User: The target is the uncharacterized 76.5 kDa protein in the phbC 3' region of Thiocystis violacea.

Target sequence, possibly a single domain: RILILEQDASHAKKIASLLATIGMETLVVDDPMKILARMQAFRPNLVLMDLYLPGATGSELTTIIRDHDDFYGIPILFLSQEADLDKQLAALKAGGDGFIKKPVSREALIAAVEYRM

Starting antibody Fv, numbered sequentially along each chain: VH: EVQLVESGGGLVQPGGSLRLSCTASGFTVSSNYMSWVRQAPGKGLEYIGYIYSGGSTAYASWANGRFTISKDNTKNTVDLQMNSLRAEDTAVYYCARDLWGYWYAFDIWGQGTLVTVSS VL: ALVMTQSPSSLSASVGDRVTITCQASQSISSYLAWYQQKPGKVPKLLIYAASTLQSGVPSRFSGSGYGTDFTLTISSLQPEDVATYYCQQSYSTPPEYTFGGGTKVEIK

The predicted pose of the binder on its target:
Amino acid sequence: RILILEQDASHAKKIASLLATIGMETLVVDDPMKILARMQAFRPNLVLMDLYLPGATGSELTTIIRDHDDFYGIPILFLSQEADLDKQLAALKAGGDGFIKKPVSREALIAAVEYRM
Amino acid sequence: EVQLVESGGGLVQPGGSLRLSCTASGFTVSSNYMSWVRQAPGKGLEYIGYIYSGGSTAYASWANGRFTISKDNTKNTVDLQMNSLRAEDTAVYYCARDLWGYWYAFDIWGQGTLVTVSS
Amino acid sequence: ALVMTQSPSSLSASVGDRVTITCQASQSISSYLAWYQQKPGKVPKLLIYAASTLQSGVPSRFSGSGYGTDFTLTISSLQPEDVATYYCQQSYSTPPEYTFGGGTKVEIK
Repeated sequence: RILILEQDASHAKKIASLLATIGMETLVVDDPMKILARMQAFRPNLVLMDLYLPGATGSELTTIIRDHDDFYGIPILFLSQEADLDKQLAALKAGGDGFIKKPVSREALIAAVEYRM
Repeated sequence: EVQLVESGGGLVQPGGSLRLSCTASGFTVSSNYMSWVRQAPGKGLEYIGYIYSGGSTAYASWANGRFTISKDNTKNTVDLQMNSLRAEDTAVYYCARDLWGYWYAFDIWGQGTLVTVSS
Repeated sequence: ALVMTQSPSSLSASVGDRVTITCQASQSISSYLAWYQQKPGKVPKLLIYAASTLQSGVPSRFSGSGYGTDFTLTISSLQPEDVATYYCQQSYSTPPEYTFGGGTKVEIK
């Protein structure tokens, strides 16, 4: 069960379709402020998250998840165009478990997700 | 010049309806969380709800069912439709923008528009 | 429901005094707390967010502290222009049941 937060709805749909081909159930969250309610209902095993979202950042959402008693241990994998290594490292220090720089191959994305499952 | 301007307030009878509008300039409503907050005369601040990119909304439990937030991206406006109004809905109504897309706080507030519910 | 209890409801102090205002949440809100200033007849102005982060353009005599349930706004040296009502606001709840404290009216003696 994979929760997806991606700024581009078309790209989110492509990611969801890709993960479905390997038997993963996905939920795309289109409103970051509802993330905890979506996590409560969906019970994800992993969160796939962009670093930059309209009106929110992946780092702030990570902090919210890590502060929650029920979800603090769920793996968070960032998927972002951010190329600056210092900014990537800062995202991991905020509580993320891994960082995938876009563009990424279909095979590399699948491998990264499976490794964290 | 980031600015929010509310309009549409006025006198309305109990049970009536009123639509407020908030016009944004200096930024786009489509890329932000936009909220409504009210303040009864001589009282504190009370949160109503928000609208987000793509039209997603959420409301405080007391407002759900009576108040509806909508937006028009082409006019860069956010509206508050209020139905079944009561005397306790008398307040100044503010629109506000979340600080840099964070949920922490509202960094830009409009001047407010007064709604008076009285017979 | 999460309740924000703000105290005192009002206070009066002299220019130059150190002023403290407290806000207590009925359950932990981590650091998701903001402080607003509302001068008479004016709209609210954001002072502090994330419990302790000073908003751009706010004088350094304002500071915030706290984590969990107990939060404090401090004015290190009260000035005449600081006459206002101060509100705390939690932003922890999702979807939002954001709640404001009842306010603290600050006056000059």

Advisor: Every structure and binding verdict here comes from computation rather than experiment.

User: The first mutant is heavy L99->T + heavy W103->F + light A50->K + light T94->L. State whether it is favourable or unfavourable for binding.

Advisor: The starting design has no reliable pose, so the old contacts are unknown. The prediction is favourable, by a large margin, and this becomes the working design.

Heavy F103 rests on the target's helical T63 and I64, and light L94 on target M33, L36 and I64. Heavy T99 and light K50 make no lasting contact. Phenylalanine and leucine plausibly suit this largely nonpolar patch, but no single edit can take the credit.

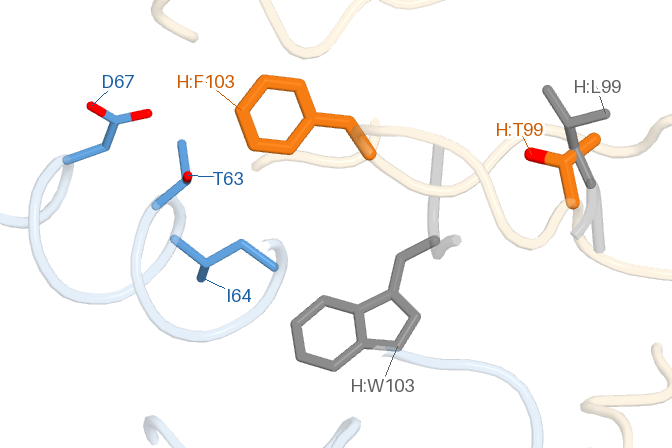
Heavy W103->F + heavy L99->T with target T63, I64 and D67, the old binder overlaid on the new pose; old side chains are gray, new ones orange and target residues blue. Each close-up shows one of several predicted models, with close polar atoms joined by dashes; some don't hold up in repeat predictions, and the text doesn't count them.

User: Heavy Y52 lies against target D31, P32 and P54 and hydrogen-bonds to the P54 backbone. Heavy S56 hydrogen-bonds to target D31 and K34. Rate heavy Y52->R + heavy S56->E.

Advisor: Very harmful, most likely. The antibody no longer docks convincingly. Arginine may lose the ring's fit against the prolines, and glutamate may repel target D31, though their effects cannot be separated.

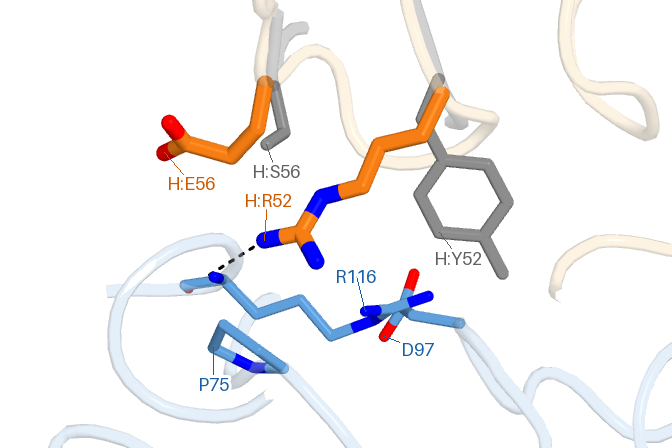
Heavy Y52->R + heavy S56->E with target P75, D97 and R116, the old binder overlaid on the new pose.

User: Heavy T99->L + light K50->A reverts two residues that have no steady hold on the target. Is that harmful or helpful?

Advisor: Probably harmful, though the prediction leaves some doubt, so the working design stays. Neither restored residue engages the target, and light Y92 loses contact with target H68. Any effect seems indirect.

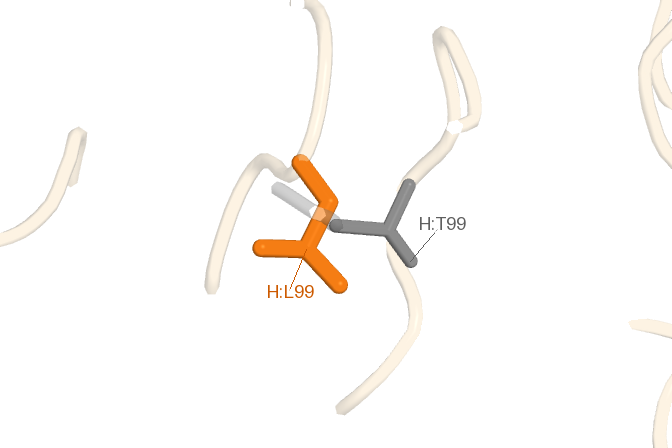
Heavy T99->L, with no target residue close enough to draw.

User: Heavy Y104 touches target M33 and I64, while light S91 has no regular partner. State whether heavy Y104->K + light S91->Y is favourable or unfavourable.

Advisor: Favourable, as modelled, and both edits enter the working design.

Neither new residue contacts the target steadily, but the surroundings shift. Heavy G101 gains a backbone-to-backbone hydrogen bond with target T57, heavy Y102 meets target G55, and heavy Y52 reaches target D30. Heavy W100 leaves target A56, and light Y32 and Y92 leave target I64 and H68, respectively. The pair may help CDR-H3, the third heavy-chain binding loop, settle against the target's loop.

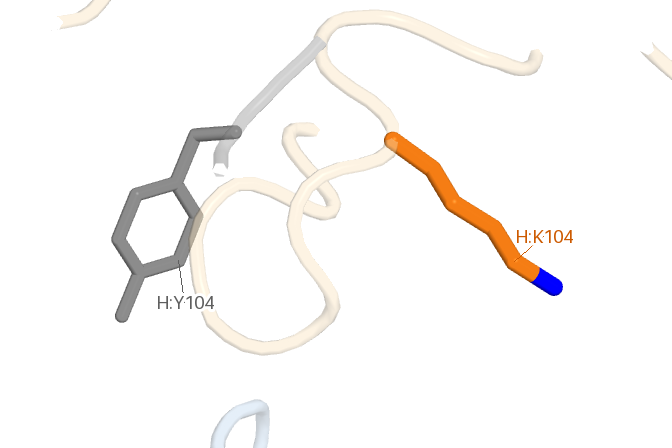
Heavy Y104->K, the old binder overlaid on the new pose, with no target residue close enough to draw.

User: Heavy S31 shares a backbone hydrogen bond with target G55. Rate heavy S31->T.

Advisor: Neutral, most likely, and it is not kept. Heavy T31 only grazes target P54 and G55. Light S30 gains a hydrogen bond to target D67 while heavy G101 loses its bond to target T57, among other shifts that may cancel out.

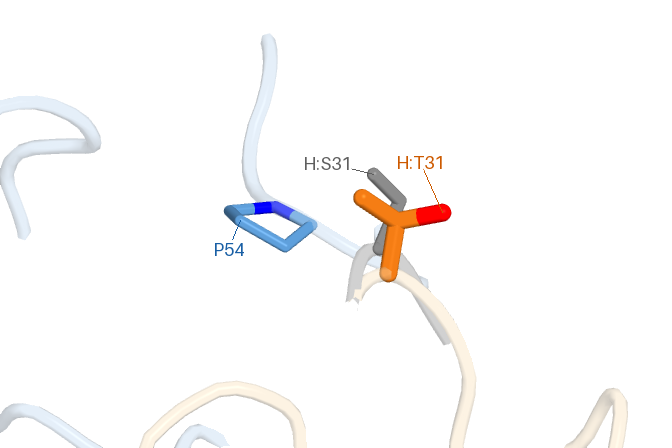
Heavy S31->T with target P54.

User: Heavy K104 has no lasting target contact. Is heavy K104->Y alone harmful or helpful?

Advisor: Very harmful, the prediction says, so lysine stays. Tyrosine regains target M33 and I64, but heavy W100 moves off target P32 and M33 toward G55 and A56. Tyrosine may disturb how the loop sits, at a cost greater than its own contacts repay.

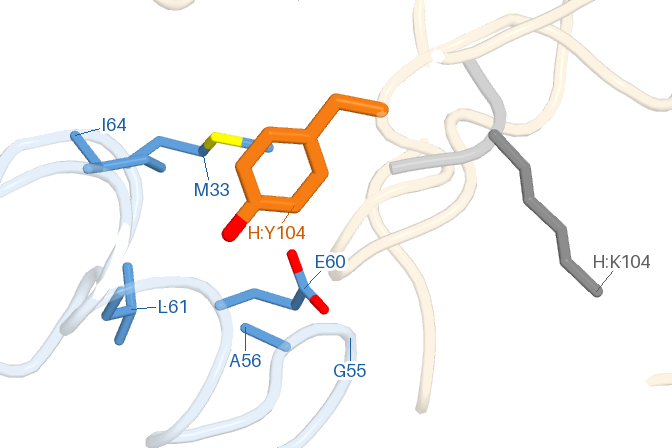
Heavy K104->Y with target M33, G55, A56, E60, L61 and I64, the old binder overlaid on the new pose.

User: Heavy A58 just brushes target K34, and light K50 has no steady partner. State whether heavy A58->D + light K50->A is favourable or unfavourable.

Advisor: Neither; it looks neutral in the model, and the working design stands. Neither new residue holds the target, so the salt bridge one might expect between heavy D58 and target K34 does not appear. Gains elsewhere, including a hydrogen bond from heavy Y102 to the target A56 backbone, bring no clear benefit.

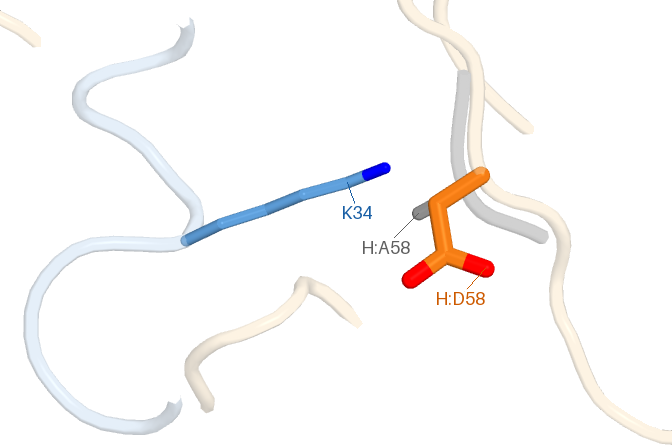
Heavy A58->D with target K34.

User: Rate heavy T99->K + heavy K104->Y, where neither current residue touches the target consistently.

Advisor: Harmful, most likely, so it is set aside. Neither replacement makes a steady contact. Heavy F103 loses target I64, and heavy G101 trades its bond to the target T57 backbone for a different hydrogen bond to that residue. This fits tyrosine unsettling the loop indirectly, though the pair alone cannot assign blame.

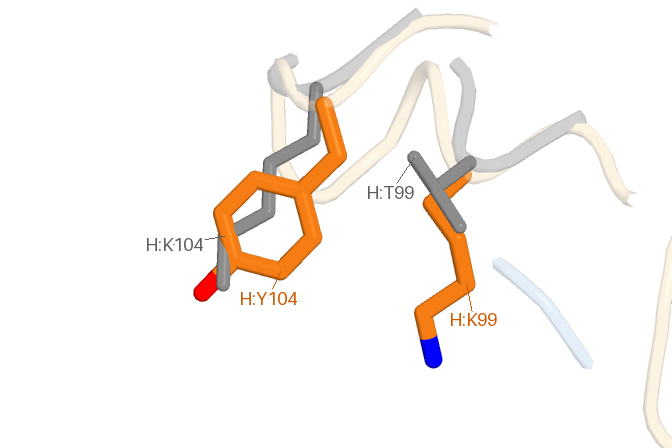
Heavy T99->K + heavy K104->Y, with no target residue close enough to draw.

User: Is heavy T99->K by itself harmful or helpful? The threonine still has no regular partner.

Advisor: Slightly helpful, by the prediction, and it joins the working design. Heavy K99 has no steady partner either, and the contacts do not explain the gain. The result does point to heavy Y104 as the previous mutant's liability.

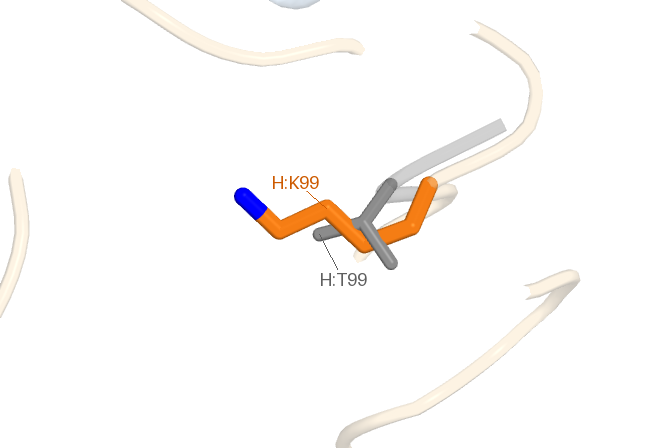
Heavy T99->K, with no target residue close enough to draw.

User: Heavy A58 skims target K34, and heavy K104 remains without lasting contact. State whether heavy A58->D + heavy K104->Y is favourable or unfavourable.

Advisor: Strongly unfavourable, as computed, with no dependable pose. The aspartate appears earlier in a neutral pair, which makes tyrosine the likelier cause.

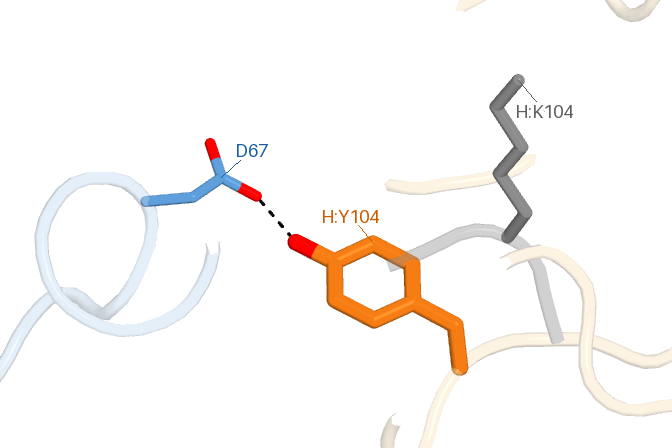
Heavy K104->Y with target D67, the old binder overlaid on the new pose.

User: Rate light K50->A alone, removing a lysine that makes no steady contact.

Advisor: Neutral, most likely, and the working design keeps lysine. Alanine does not engage the target either. Light Y32 gains a hydrogen bond to the target I64 backbone, while heavy F103 loses target T63. The lysine seems dispensable.

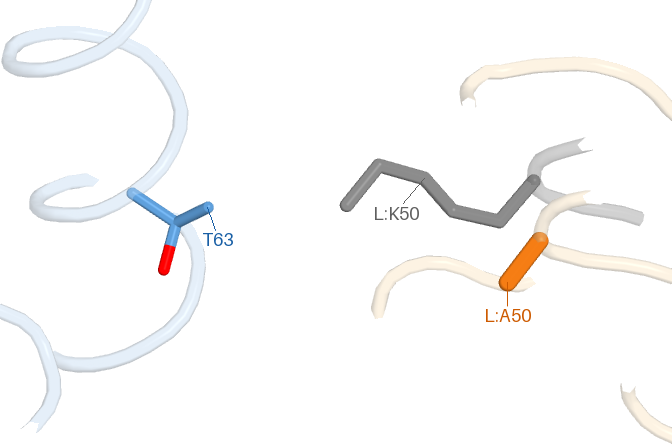
Light K50->A with target T63.

User: Is heavy K104->Y + light K50->A harmful or helpful? Neither lysine holds the target directly.

Advisor: Very harmful, in the model, and no convincing pose remains. Since the light edit is neutral alone, suspicion again falls on heavy Y104.

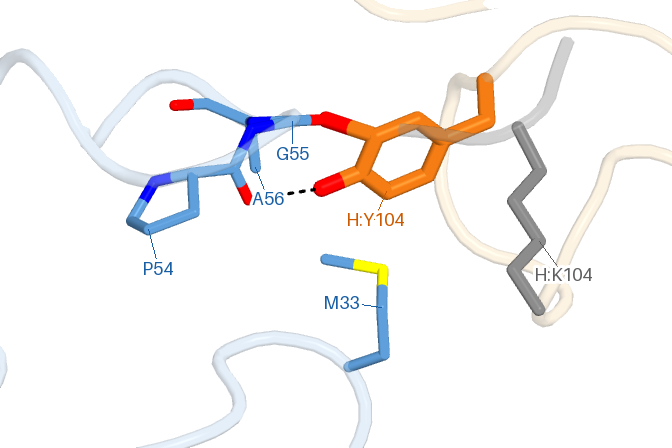
Heavy K104->Y with target M33, P54, G55 and A56, the old binder overlaid on the new pose.

User: Light Y91, like light K50, lacks a regular target partner. State whether light K50->A + light Y91->S is favourable or unfavourable.

Advisor: Unfavourable, as predicted, so neither edit is kept. The new residues make no steady contact. Heavy G101 loses its backbone bond with target T57, and heavy Y102 leaves target G55 and A56, which heavy W100 now touches along with target E60. With light K50->A neutral alone, losing light Y91 is the likely cause. Its bulky ring may brace CDR-H3.

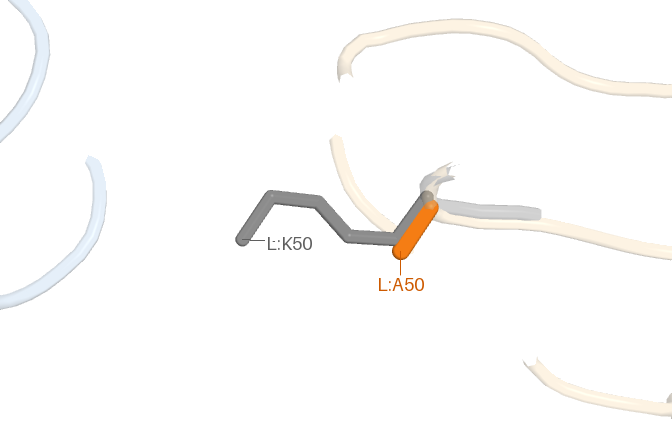
Light K50->A, the old binder overlaid on the new pose, with no target residue close enough to draw.

User: Heavy Y50 hydrogen-bonds to target D31 and sits against both that residue and target M33. Rate heavy Y50->R.

Advisor: Very harmful, most likely. The model finds no reliable pose. Arginine could in principle pair with aspartate, but it probably cannot replace a well-placed hydroxyl on a ring that also covers methionine.

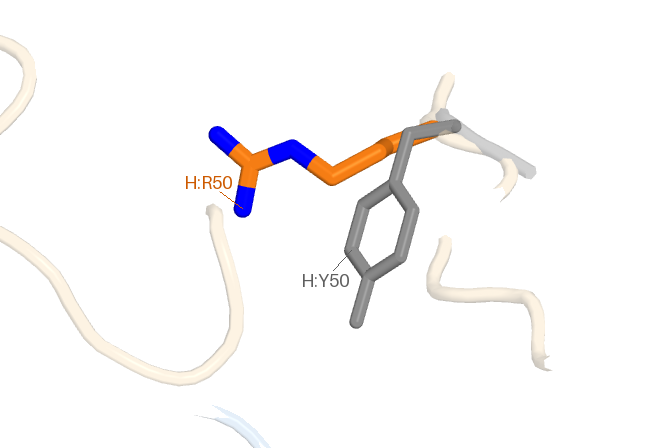
Heavy Y50->R, the old binder overlaid on the new pose, with no target residue close enough to draw.

User: Which design is best overall?

Advisor: The working design that takes up heavy T99->K. Relative to the start, it carries heavy L99->K + heavy W103->F + heavy Y104->K + light A50->K + light S91->Y + light T94->L. Its predicted binding is far better than the start's, with moderate confidence in the interface.

Its sequence: VH: EVQLVESGGGLVQPGGSLRLSCTASGFTVSSNYMSWVRQAPGKGLEYIGYIYSGGSTAYASWANGRFTISKDNTKNTVDLQMNSLRAEDTAVYYCARDKWGYFKAFDIWGQGTLVTVSS VL: ALVMTQSPSSLSASVGDRVTITCQASQSISSYLAWYQQKPGKVPKLLIYKASTLQSGVPSRFSGSGYGTDFTLTISSLQPEDVATYYCQQYYSLPPEYTFGGGTKVEIK

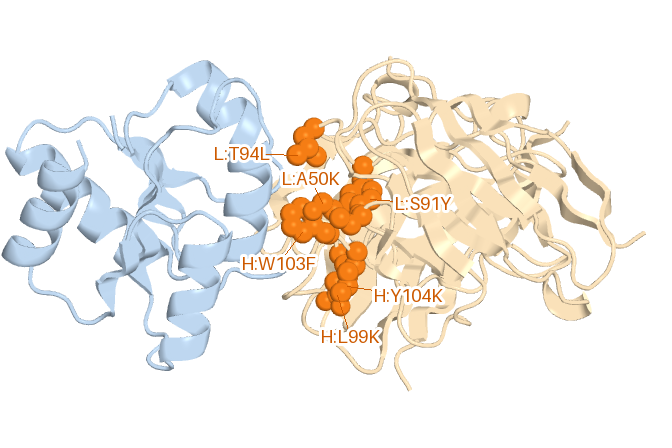
The whole final complex, target pale blue and binder pale orange, with side chains that differ from the start as orange spheres.

User: What does this target want from a binder?

Advisor: The predictions favour aromatic rings and hydroxyls around the target loop from D31 to K34. Heavy Y33, Y50 and S56 hydrogen-bond to target D31, while heavy Y52 lies against target P32 and P54.

They favour hydrophobic side chains over the patch around target M33 and I64, supplied by heavy W100, heavy F103 and light L94. Light Y32 also touches target I64 and hydrogen-bonds to target D67. Along target G55 to T57, heavy S31 and G101 provide backbone hydrogen bonds and heavy Y102 adds its ring. Many of these roles rest on modelled contacts, without an isolating edit.

Away from direct contact, the predictions favour lysine at heavy 104, tyrosine at light 91 and, slightly, lysine at heavy 99. Light 50 accepts lysine or alanine, and heavy 31 serine or threonine. They disfavour arginine at heavy 50, the pair heavy Y52->R + heavy S56->E, and tyrosine at heavy 104, even when that ring touches the target.